The starting design is an antibody Fv whose heavy chain (HC) and light chain (LC) both rest against a DUF2787 domain-containing protein from Photobacterium, covering a patch of helices, loops and a strand.

Starting design: VH: QVQLVQSGAEVKKPGASVKVSCKAFGYTFTNYRMHWVRQAPGQGLEWVGWIKPSSGFTNYAQKFQGRVTMTRDTSISTAYMELSRLRSDDTAVYYCARSLPGSFIIDIWGQGTMVTVSS VL: DIQMTQSPSSVSASVGDRVTIACRASESVIFNLNWYQQRPGKAPQLLIYAADNLESGVPSRFSGSGSGTDFTLTINSLQPEDFATYYCQQIKDGLLTFGGGTKLEIK

Target: MIEQHYGELQLPLALHRHLEKLLSCYTIPVQATRLVINYRALDYYQTKQGLHPVEIQLKKNGNQWLVVFIASFSFINTHHKSVDVELYFHLINHWCYQPDAGGRCDLLHPAVIDLFHTWVAAFLRHIQYQQFDDISLTILR

Backbone model:
């Protein structure tokens, strides 16, 4: 069961449902305490154009999983061999990071909550249309 | 009207090659991945591979690696699949099919091209 | 490569019946599973994408469910045009696999 409430912040219902369905696809050992979900599109890594990869990290809290952060990544330019953080939402501590837009900000600010909801809606549409062809869950510990 | 029109039936001997064409109508050819899927008589669908027309990048099922080549000519909105070293079990209807931009949801199929491999 | 197993391989049913068709993947595909209908002598047509999303123009008597490795296509109140072969298809790492098909025949 994934926590839906993070103080004043609530996971959008559709994202919560997606994450619950996704975790149900795996047998997760009872001793696991940290999970990472990676969403990738083959084209982006080969052409450096298209759909940016996403990472969602969860940690165990009692009998529940908490979403720690949701982040997207991009290549800075076509010469770089690895991706860097593009957008980062830390749900537990309520901050957002946008390196191209002045860095760190308060996730609870209404404009940032609007960004978060808009971003989540687009993310879920990409999943719905199978634009991520590599979705994986990794047990970190 | 969106449509994929394929070249006509082919009869080949074992060891030969075949090249099937697929011409796209009614949409921007370079925006949609083109797949090739085959169906032996009385059998199910088998994915062969895809080509991304904008870049020419391809991805093939492991079974066909080394025997299949997918190409395209963007000036005439046409995709091609060439299968070499043909065997009798390559006898099938070969479909081209497009998938939606940035995804692998196949929405439009060609009429199919029968390829018969017999001695 | 991921193997896709459909069951049953064929089923006989009457107009008005409810039919379920199963698809099992050899490893998790999460929700990246699509369903196609192929009428005799015709090319396949998309019915359902991402496990449970109905393609535009497909009758509401079709529905999909499942996630991970186990998926189901359900047809409520069969119509004469529904007698066809049905295929599931997965996508992972830029590679696609079709199931073996389920032929739905009139009883």
């Amino acid at each position: 069961m994934i926590e839906q409430h993070y103080g004043e912040l609530q996971l959008p219902l559709a994202l919560h449902r997606h994450l619950e369905k996704l975790l149900s696809c795996y047998t997760i050992p009872v001793q696991a305490t940290r999970l990472v979900i990676n969403y990738r599109a083959l084209d982006y890594y080969q052409t450096k154009q298209g759909l940016h990869p996403v990472e969602i990290q969860l940690k165990k809290n009692g009998n529940q999983w908490l979403v720690v952060f949701i982040a997207s990544f991009s290549f800075i330019n076509t010469h770089h061999k690895s991706v860097d953080v593009e957008l980062y939402f830390h749900l537990i501590n309520h901050w957002c990071y946008q390196p191209d837009a002045g860095g760190r900000c308060d996730l609870l600010h209404p404009a940032v909550i609007d960004l978060f909801h808009t971003w989540v809606a687009a993310f879920l549409r990409h999943i719905q249309y199978q634009q991520f062809d590599d979705i994986s869950l990794t047990i970190l510990r | 009207q969106v449509q994929l029109v394929q070249s006509g039936a082919e009869v080949k001997k074992p060891g030969a090659s075949v090249k099937v064409s697929c011409k796209a109508f009614g949409y921007t050819f370079t925006n949609y991945r083109m797949h090739w899927v085959r169906q032996a008589p009385g059998q199910g669908l088998e994915w062969v591979g895809w080509i991304k027309p904008s870049s020419g990048f391809t991805n093939y099922a492991q079974k066909f690696q080394g025997r299949v080549t997918m190409t395209r000519d963007t000036s005439i909105s046409t995709a091609y699949m060439e299968l070499s070293r043909l065997r009798s079990d390559d006898t099938a209807v070969y479909y081209c099919a497009r998938s939606l931009p940035g995804s692998f949801i196949i929405d439009i199929w060609g009429q199919g091209t029968m390829v018969t491999v017999s001695s | 490569d991921i193997q896709m197993t459909q069951s049953p391989s064929s089923v006989s049913a009457s107009v008005g019946d409810r039919v379920t068709i199963a698809c099992r993947a050899s490893e998790s595909v999460i929700f990246n599973l699509n369903w196609y209908q192929q009428r005799p002598g015709k090319a396949p047509q998309l019915l359902i994408y991402a496990a449970d999303n109905l393609e535009s123009g497909v009758p509401s008597r079709f529905s999909g469910s499942g996630s991970g490795t186990d998926f189901t296509l359900t047809i409520n109140s069969l119509q004469p045009e529904d007698f066809a072969t049905y295929y599931c298809q997965q996508i992972k790492d830029g590679l696609l696999t079709f199931g073996g098909g389920t032929k739905l025949e009139i009883k």

Every structure and binding outcome here comes from computational prediction, and none was measured. Residues are numbered sequentially along each chain, and those marked HC or LC belong to the binder.

At the centre, CDR-H3 and the LC loops gather around target Gln128 to Asp133, making several hydrogen bonds to its backbone. On one flank, HC Arg33 and HC Lys52 form salt bridges with target Asp43. On the other, CDR-L1 lies against the target helix carrying His18, Lys21 and Leu22. Each candidate is compared with the reference, the best design so far, which is initially the starting design.

What happens when HC serine 103, in CDR-H3, changes to tyrosine?

Prediction: A large loss. HC Ser103 hydrogen-bonds to the backbone of target Tyr129 and rests against target Gln131. With tyrosine, the antibody cannot be placed reliably, so its new contacts are unknown. Both residues have a hydroxyl, but tyrosine holds it much farther out, on a ring that probably does not fit here.

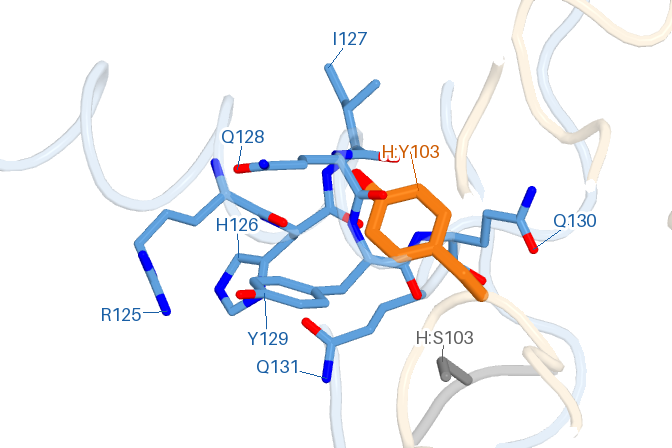
HC serine 103 to tyrosine, overlaid on the reference pose near target Tyr129, Gln130 and Gln131, with the old side chain gray, the new one orange and target residues blue. In every panel, a dashed line is a polar contact in that particular model; the text counts only contacts that most of the models share.

How does LC lysine 92 to proline fare in CDR-L3?

Prediction: It brings a large predicted loss. LC Lys92 only grazes target Asp133, yet the candidate has no dependable binding pose. The neighbouring LC Asp93 and LC Gly94 both use their backbones to hydrogen-bond with target Asp133, and the rigid proline ring may bend that stretch out of position.

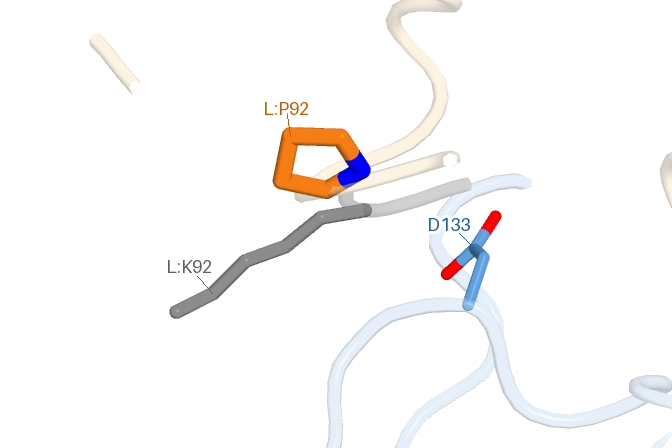
LC lysine 92 to proline, beside target Asp133.

What if HC phenylalanine 57 to aspartate, LC serine 28 to isoleucine and LC lysine 92 to isoleucine come together?

Prediction: The loss is large. In the reference, HC Phe57 of CDR-H2 lies against target Gln46, while LC Ser28 and LC Lys92 merely brush target Cys25 and Asp133, respectively. No trustworthy complex emerges afterwards. Trading an aromatic ring for a negative charge near target Asp43 could be costly, but the three effects cannot be separated.

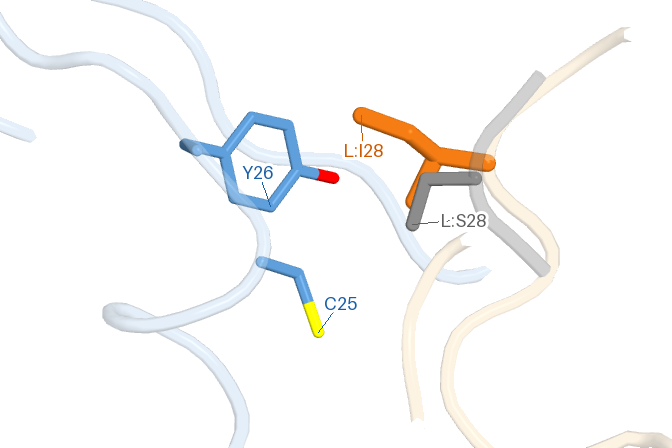
LC serine 28 to isoleucine, with target Cys25 and Tyr26.

What follows from LC phenylalanine 31 to threonine, in CDR-L1?

Prediction: A gain, and this candidate becomes the reference. LC Phe31 presses against target His18, Lys21 and Leu22, whereas the smaller, polar threonine only skims target Lys21 and Gln130. Packing is given up with no obvious replacement, so the contacts do not explain the improvement.

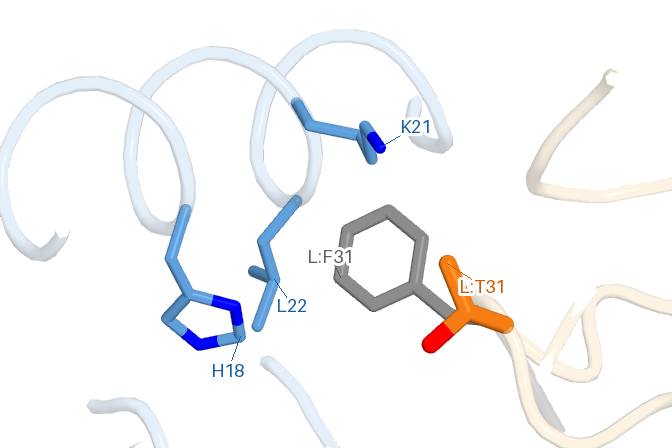
LC phenylalanine 31 to threonine, facing target His18, Lys21 and Leu22.

In CDR-L2, what does LC aspartate 52 to tyrosine do?

Prediction: A large loss results. LC Asp52 forms a salt bridge with target Lys21 in the starting design, though the two hardly meet in the current reference. The tyrosine candidate finds no convincing placement. A negative charge near the lysine may help even at a distance, or the ring may be too bulky.

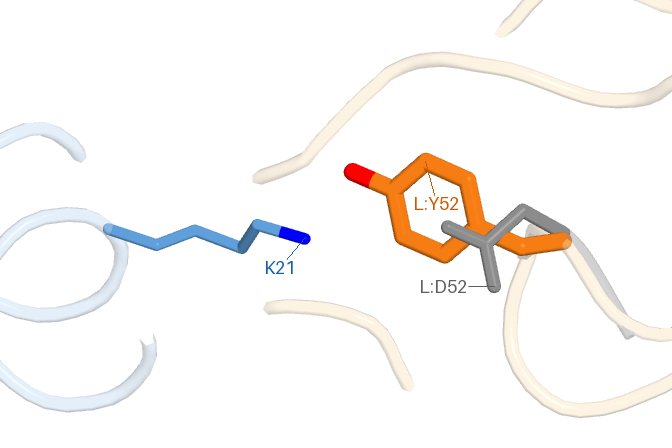
LC aspartate 52 to tyrosine, overlaid on the reference pose beside target Lys21.

Where do HC glycine 102 to asparagine, LC isoleucine 91 to phenylalanine and LC aspartate 93 to lysine jointly lead?

Prediction: To a large predicted loss. HC Gly102 lightly contacts target Asp43, Gln130 and Gln131, as LC Ile91 does target Gln130 and Asp133. LC Asp93 shares a backbone hydrogen bond with target Asp133 and sits near the like charge of target Asp134. Lysine might relieve that repulsion, but the combination yields no reliable pose. All three side chains grow, so crowding is plausible, though none can be singled out.

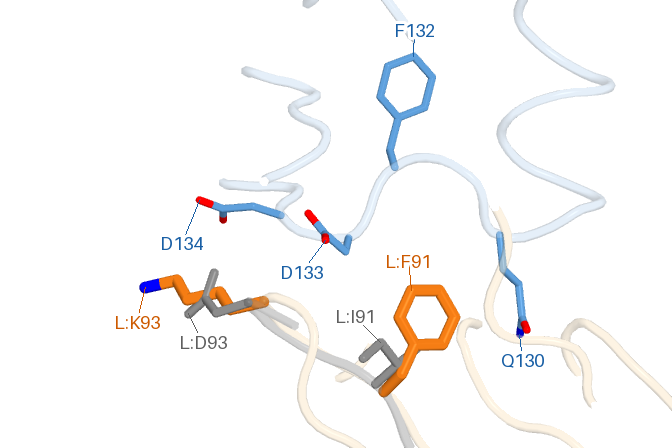
LC aspartate 93 to lysine and LC isoleucine 91 to phenylalanine, with target Gln130, Phe132, Asp133 and Asp134.

What about LC isoleucine 30 to proline, in CDR-L1?

Prediction: The candidate suffers a large loss. LC Ile30 nestles against target Cys25, Tyr26 and Ile135, a largely hydrophobic patch. With proline the docking becomes uncertain, perhaps because the ring both shortens the side chain's reach and constrains the loop.

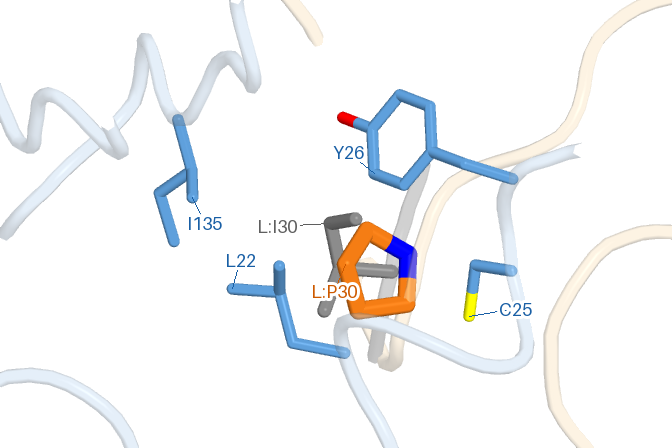
LC isoleucine 30 to proline, overlaid on the reference pose among target Leu22, Cys25, Tyr26 and Ile135.

How does CDR-L3 take LC isoleucine 91 to leucine?

Prediction: With a gain, so the new reference carries both LC Thr31 and LC Leu91. Isoleucine only brushes target Gln130 and Asp133, while leucine settles against that aspartate. Moving the branch one carbon outward probably improves the fit without adding bulk. The interface also shifts elsewhere: LC Ile30 picks up target Leu22, while HC Trp50, HC Lys52 and HC Ser103 lose their packing against target Leu42, Asp43 and Gln131, respectively.

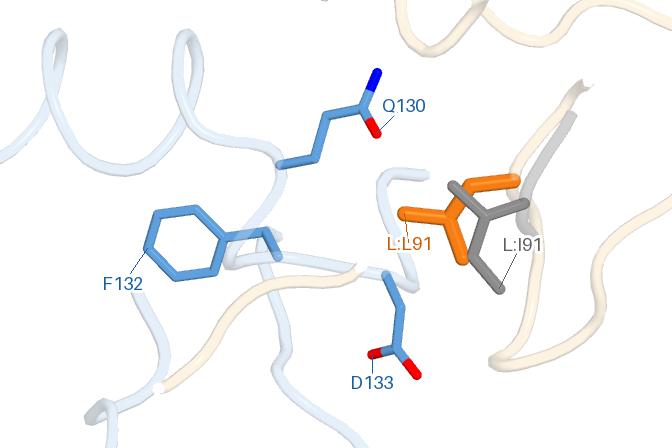
LC isoleucine 91 to leucine, near target Gln130, Phe132 and Asp133.

What comes of combining HC aspartate 107 to leucine, LC isoleucine 30 to threonine and LC threonine 31 to phenylalanine?

Prediction: The set earns a predicted gain, and all three substitutions pass into the reference. HC position 107, in CDR-H3, has no lasting contact with the target before or after. LC Thr30 keeps the packing against target Leu22 and Ile135, and the restored LC Phe31 again covers target His18, Lys21 and Leu22.

Elsewhere, HC Phe104 gains a backbone hydrogen bond with target Gln130, HC Phe57 reaches target Asp43 and LC Tyr49 reaches target Gln128, while LC Ser67 stops packing against target Lys21. No single substitution can take the credit. Since gains accompany both the removal and the return of LC Phe31, its value may depend on its surroundings.

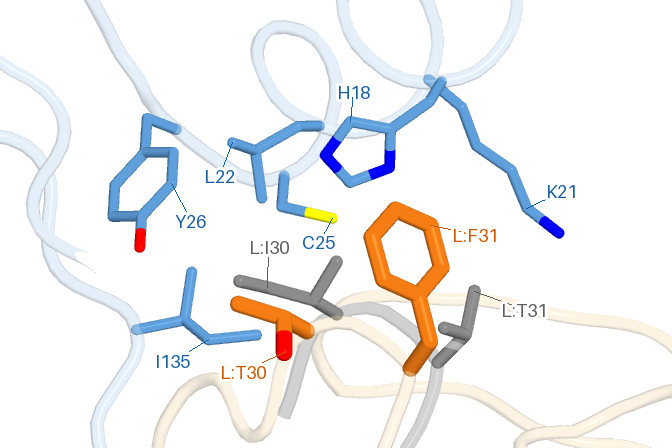
LC isoleucine 30 to threonine and LC threonine 31 to phenylalanine, with target His18, Lys21, Leu22 and Ile135.

What is the joint effect of LC asparagine 32 to tryptophan, LC tyrosine 49 to glutamine and LC leucine 91 to serine?

Prediction: A large loss. LC Asn32 lies against target Gln130 and hydrogen-bonds to the backbone of target Phe132. The framework residue LC Tyr49 covers target Gln128 and Tyr129, and LC Leu91 meets target Asp133. No credible complex is obtained for the candidate. Tryptophan may overfill a polar site while the other two remove packing surface, but their shares are unknown.

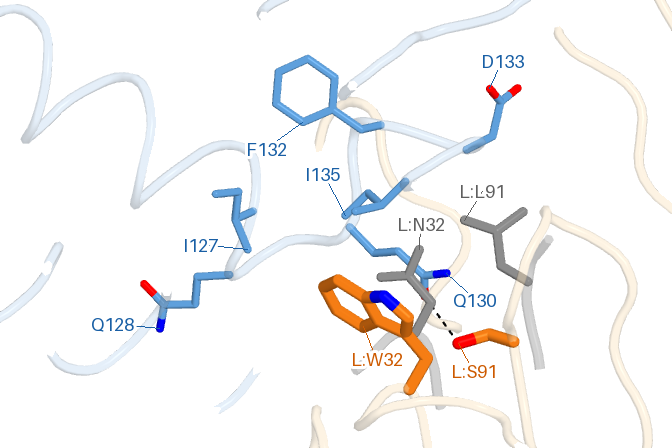
LC asparagine 32 to tryptophan and LC leucine 91 to serine, around target Gln128, Gln130, Phe132 and Asp133.

How does HC asparagine 31 to aspartate play out in CDR-H1?

Prediction: Essentially no change, and the reference stands. Neither residue keeps in touch with the target, so the added charge presumably has little to act on.

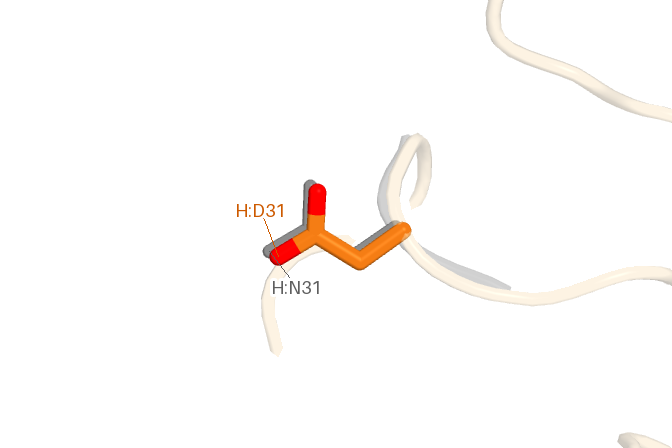
HC asparagine 31 to aspartate, with no target residue near enough to draw.

What happens with LC leucine 95 to isoleucine, in CDR-L3?

Prediction: The result is about level, so leucine stays. Neither isomer holds a contact with the target, which may be why branching matters less here than at LC position 91.

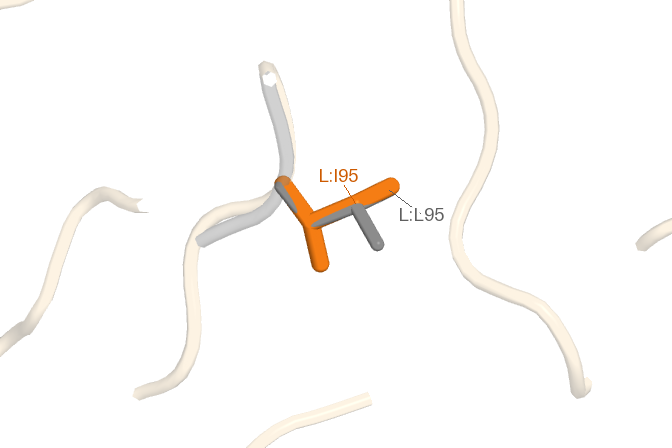
LC leucine 95 to isoleucine, with no target residue within drawing range.

What does LC threonine 30 to valine bring?

Prediction: Neither a clear gain nor a clear loss, and threonine is kept. These similarly shaped residues both rest against target Leu22 and Ile135, suggesting that shape counts for more here than the hydroxyl.

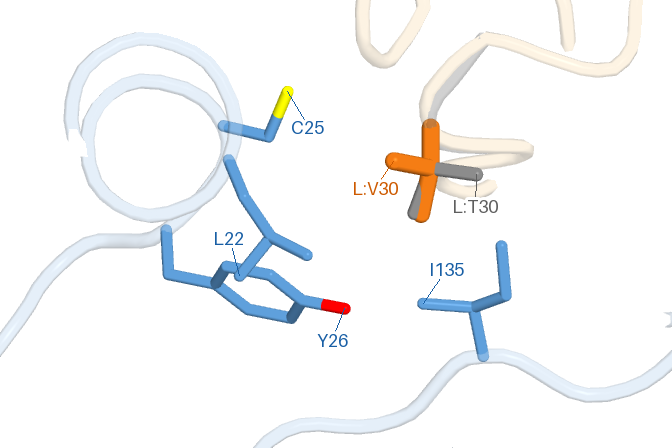
LC threonine 30 to valine, beside target Leu22, Cys25, Tyr26 and Ile135.

How does HC phenylalanine 104 to valine fare in CDR-H3?

Prediction: It gives a predicted loss. HC Phe104 leans on target Asp133 and shares a backbone hydrogen bond with target Gln130, but valine scarcely reaches either. The hydrogen bonds from LC Asn32 to target Phe132 and from LC Asp93 to target Asp133 also disappear, and LC Thr30 slips from target Ile135 to Tyr26. New hydrogen bonds, from HC Gly102 to target Gln131 and from LC Ser28 to target Cys25, apparently do not compensate. The ring seems to help seat both chains.

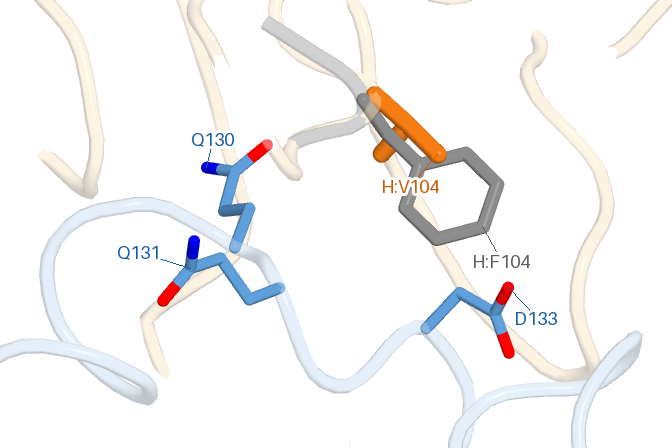
HC phenylalanine 104 to valine, with target Gln130, Gln131 and Asp133.

The best design overall carries HC aspartate 107 to leucine, LC isoleucine 30 to threonine and LC isoleucine 91 to leucine, with LC Phe31 back as it began. It shows a large predicted gain over the start, and its interface is modelled with confidence.

Final design: VH: QVQLVQSGAEVKKPGASVKVSCKAFGYTFTNYRMHWVRQAPGQGLEWVGWIKPSSGFTNYAQKFQGRVTMTRDTSISTAYMELSRLRSDDTAVYYCARSLPGSFIILIWGQGTMVTVSS VL: DIQMTQSPSSVSASVGDRVTIACRASESVTFNLNWYQQRPGKAPQLLIYAADNLESGVPSRFSGSGSGTDFTLTINSLQPEDFATYYCQQLKDGLLTFGGGTKLEIK

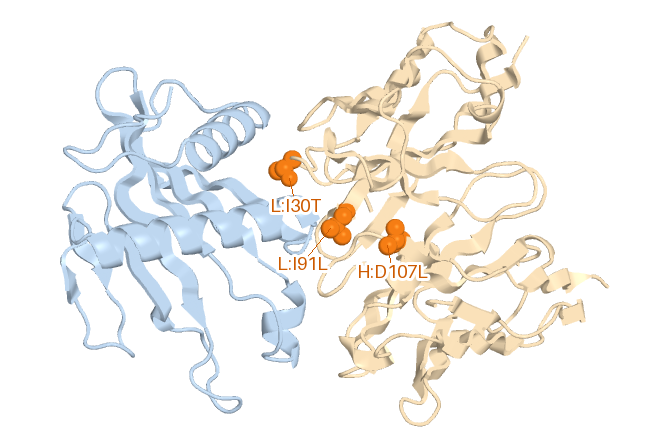
The whole final complex, with the target pale blue, the binder pale orange and side chains that differ from the start as orange spheres.

What, then, does this target want from a binder? The predictions favor a close fit along target Gln128 to Asp133. Small polar side chains at HC Ser103 and LC Asn32 bond to its backbone, supported by backbone bonds from HC Phe104, LC Asp93 and LC Gly94. Around these, they favor an aromatic ring at HC position 104 and leucine at LC position 91, with LC Tyr49 adding packing.

On the flanks, the favored design sets LC Asp52 against target Lys21, and HC Arg33 and HC Lys52 against target Asp43, though those two positive residues are never varied. Threonine or valine suits LC position 30, while the preference at LC position 31 appears to depend on context. The predictions argue against proline at LC positions 30 and 92, tyrosine at HC position 103 or LC position 52, and shrinking HC Phe104 to valine.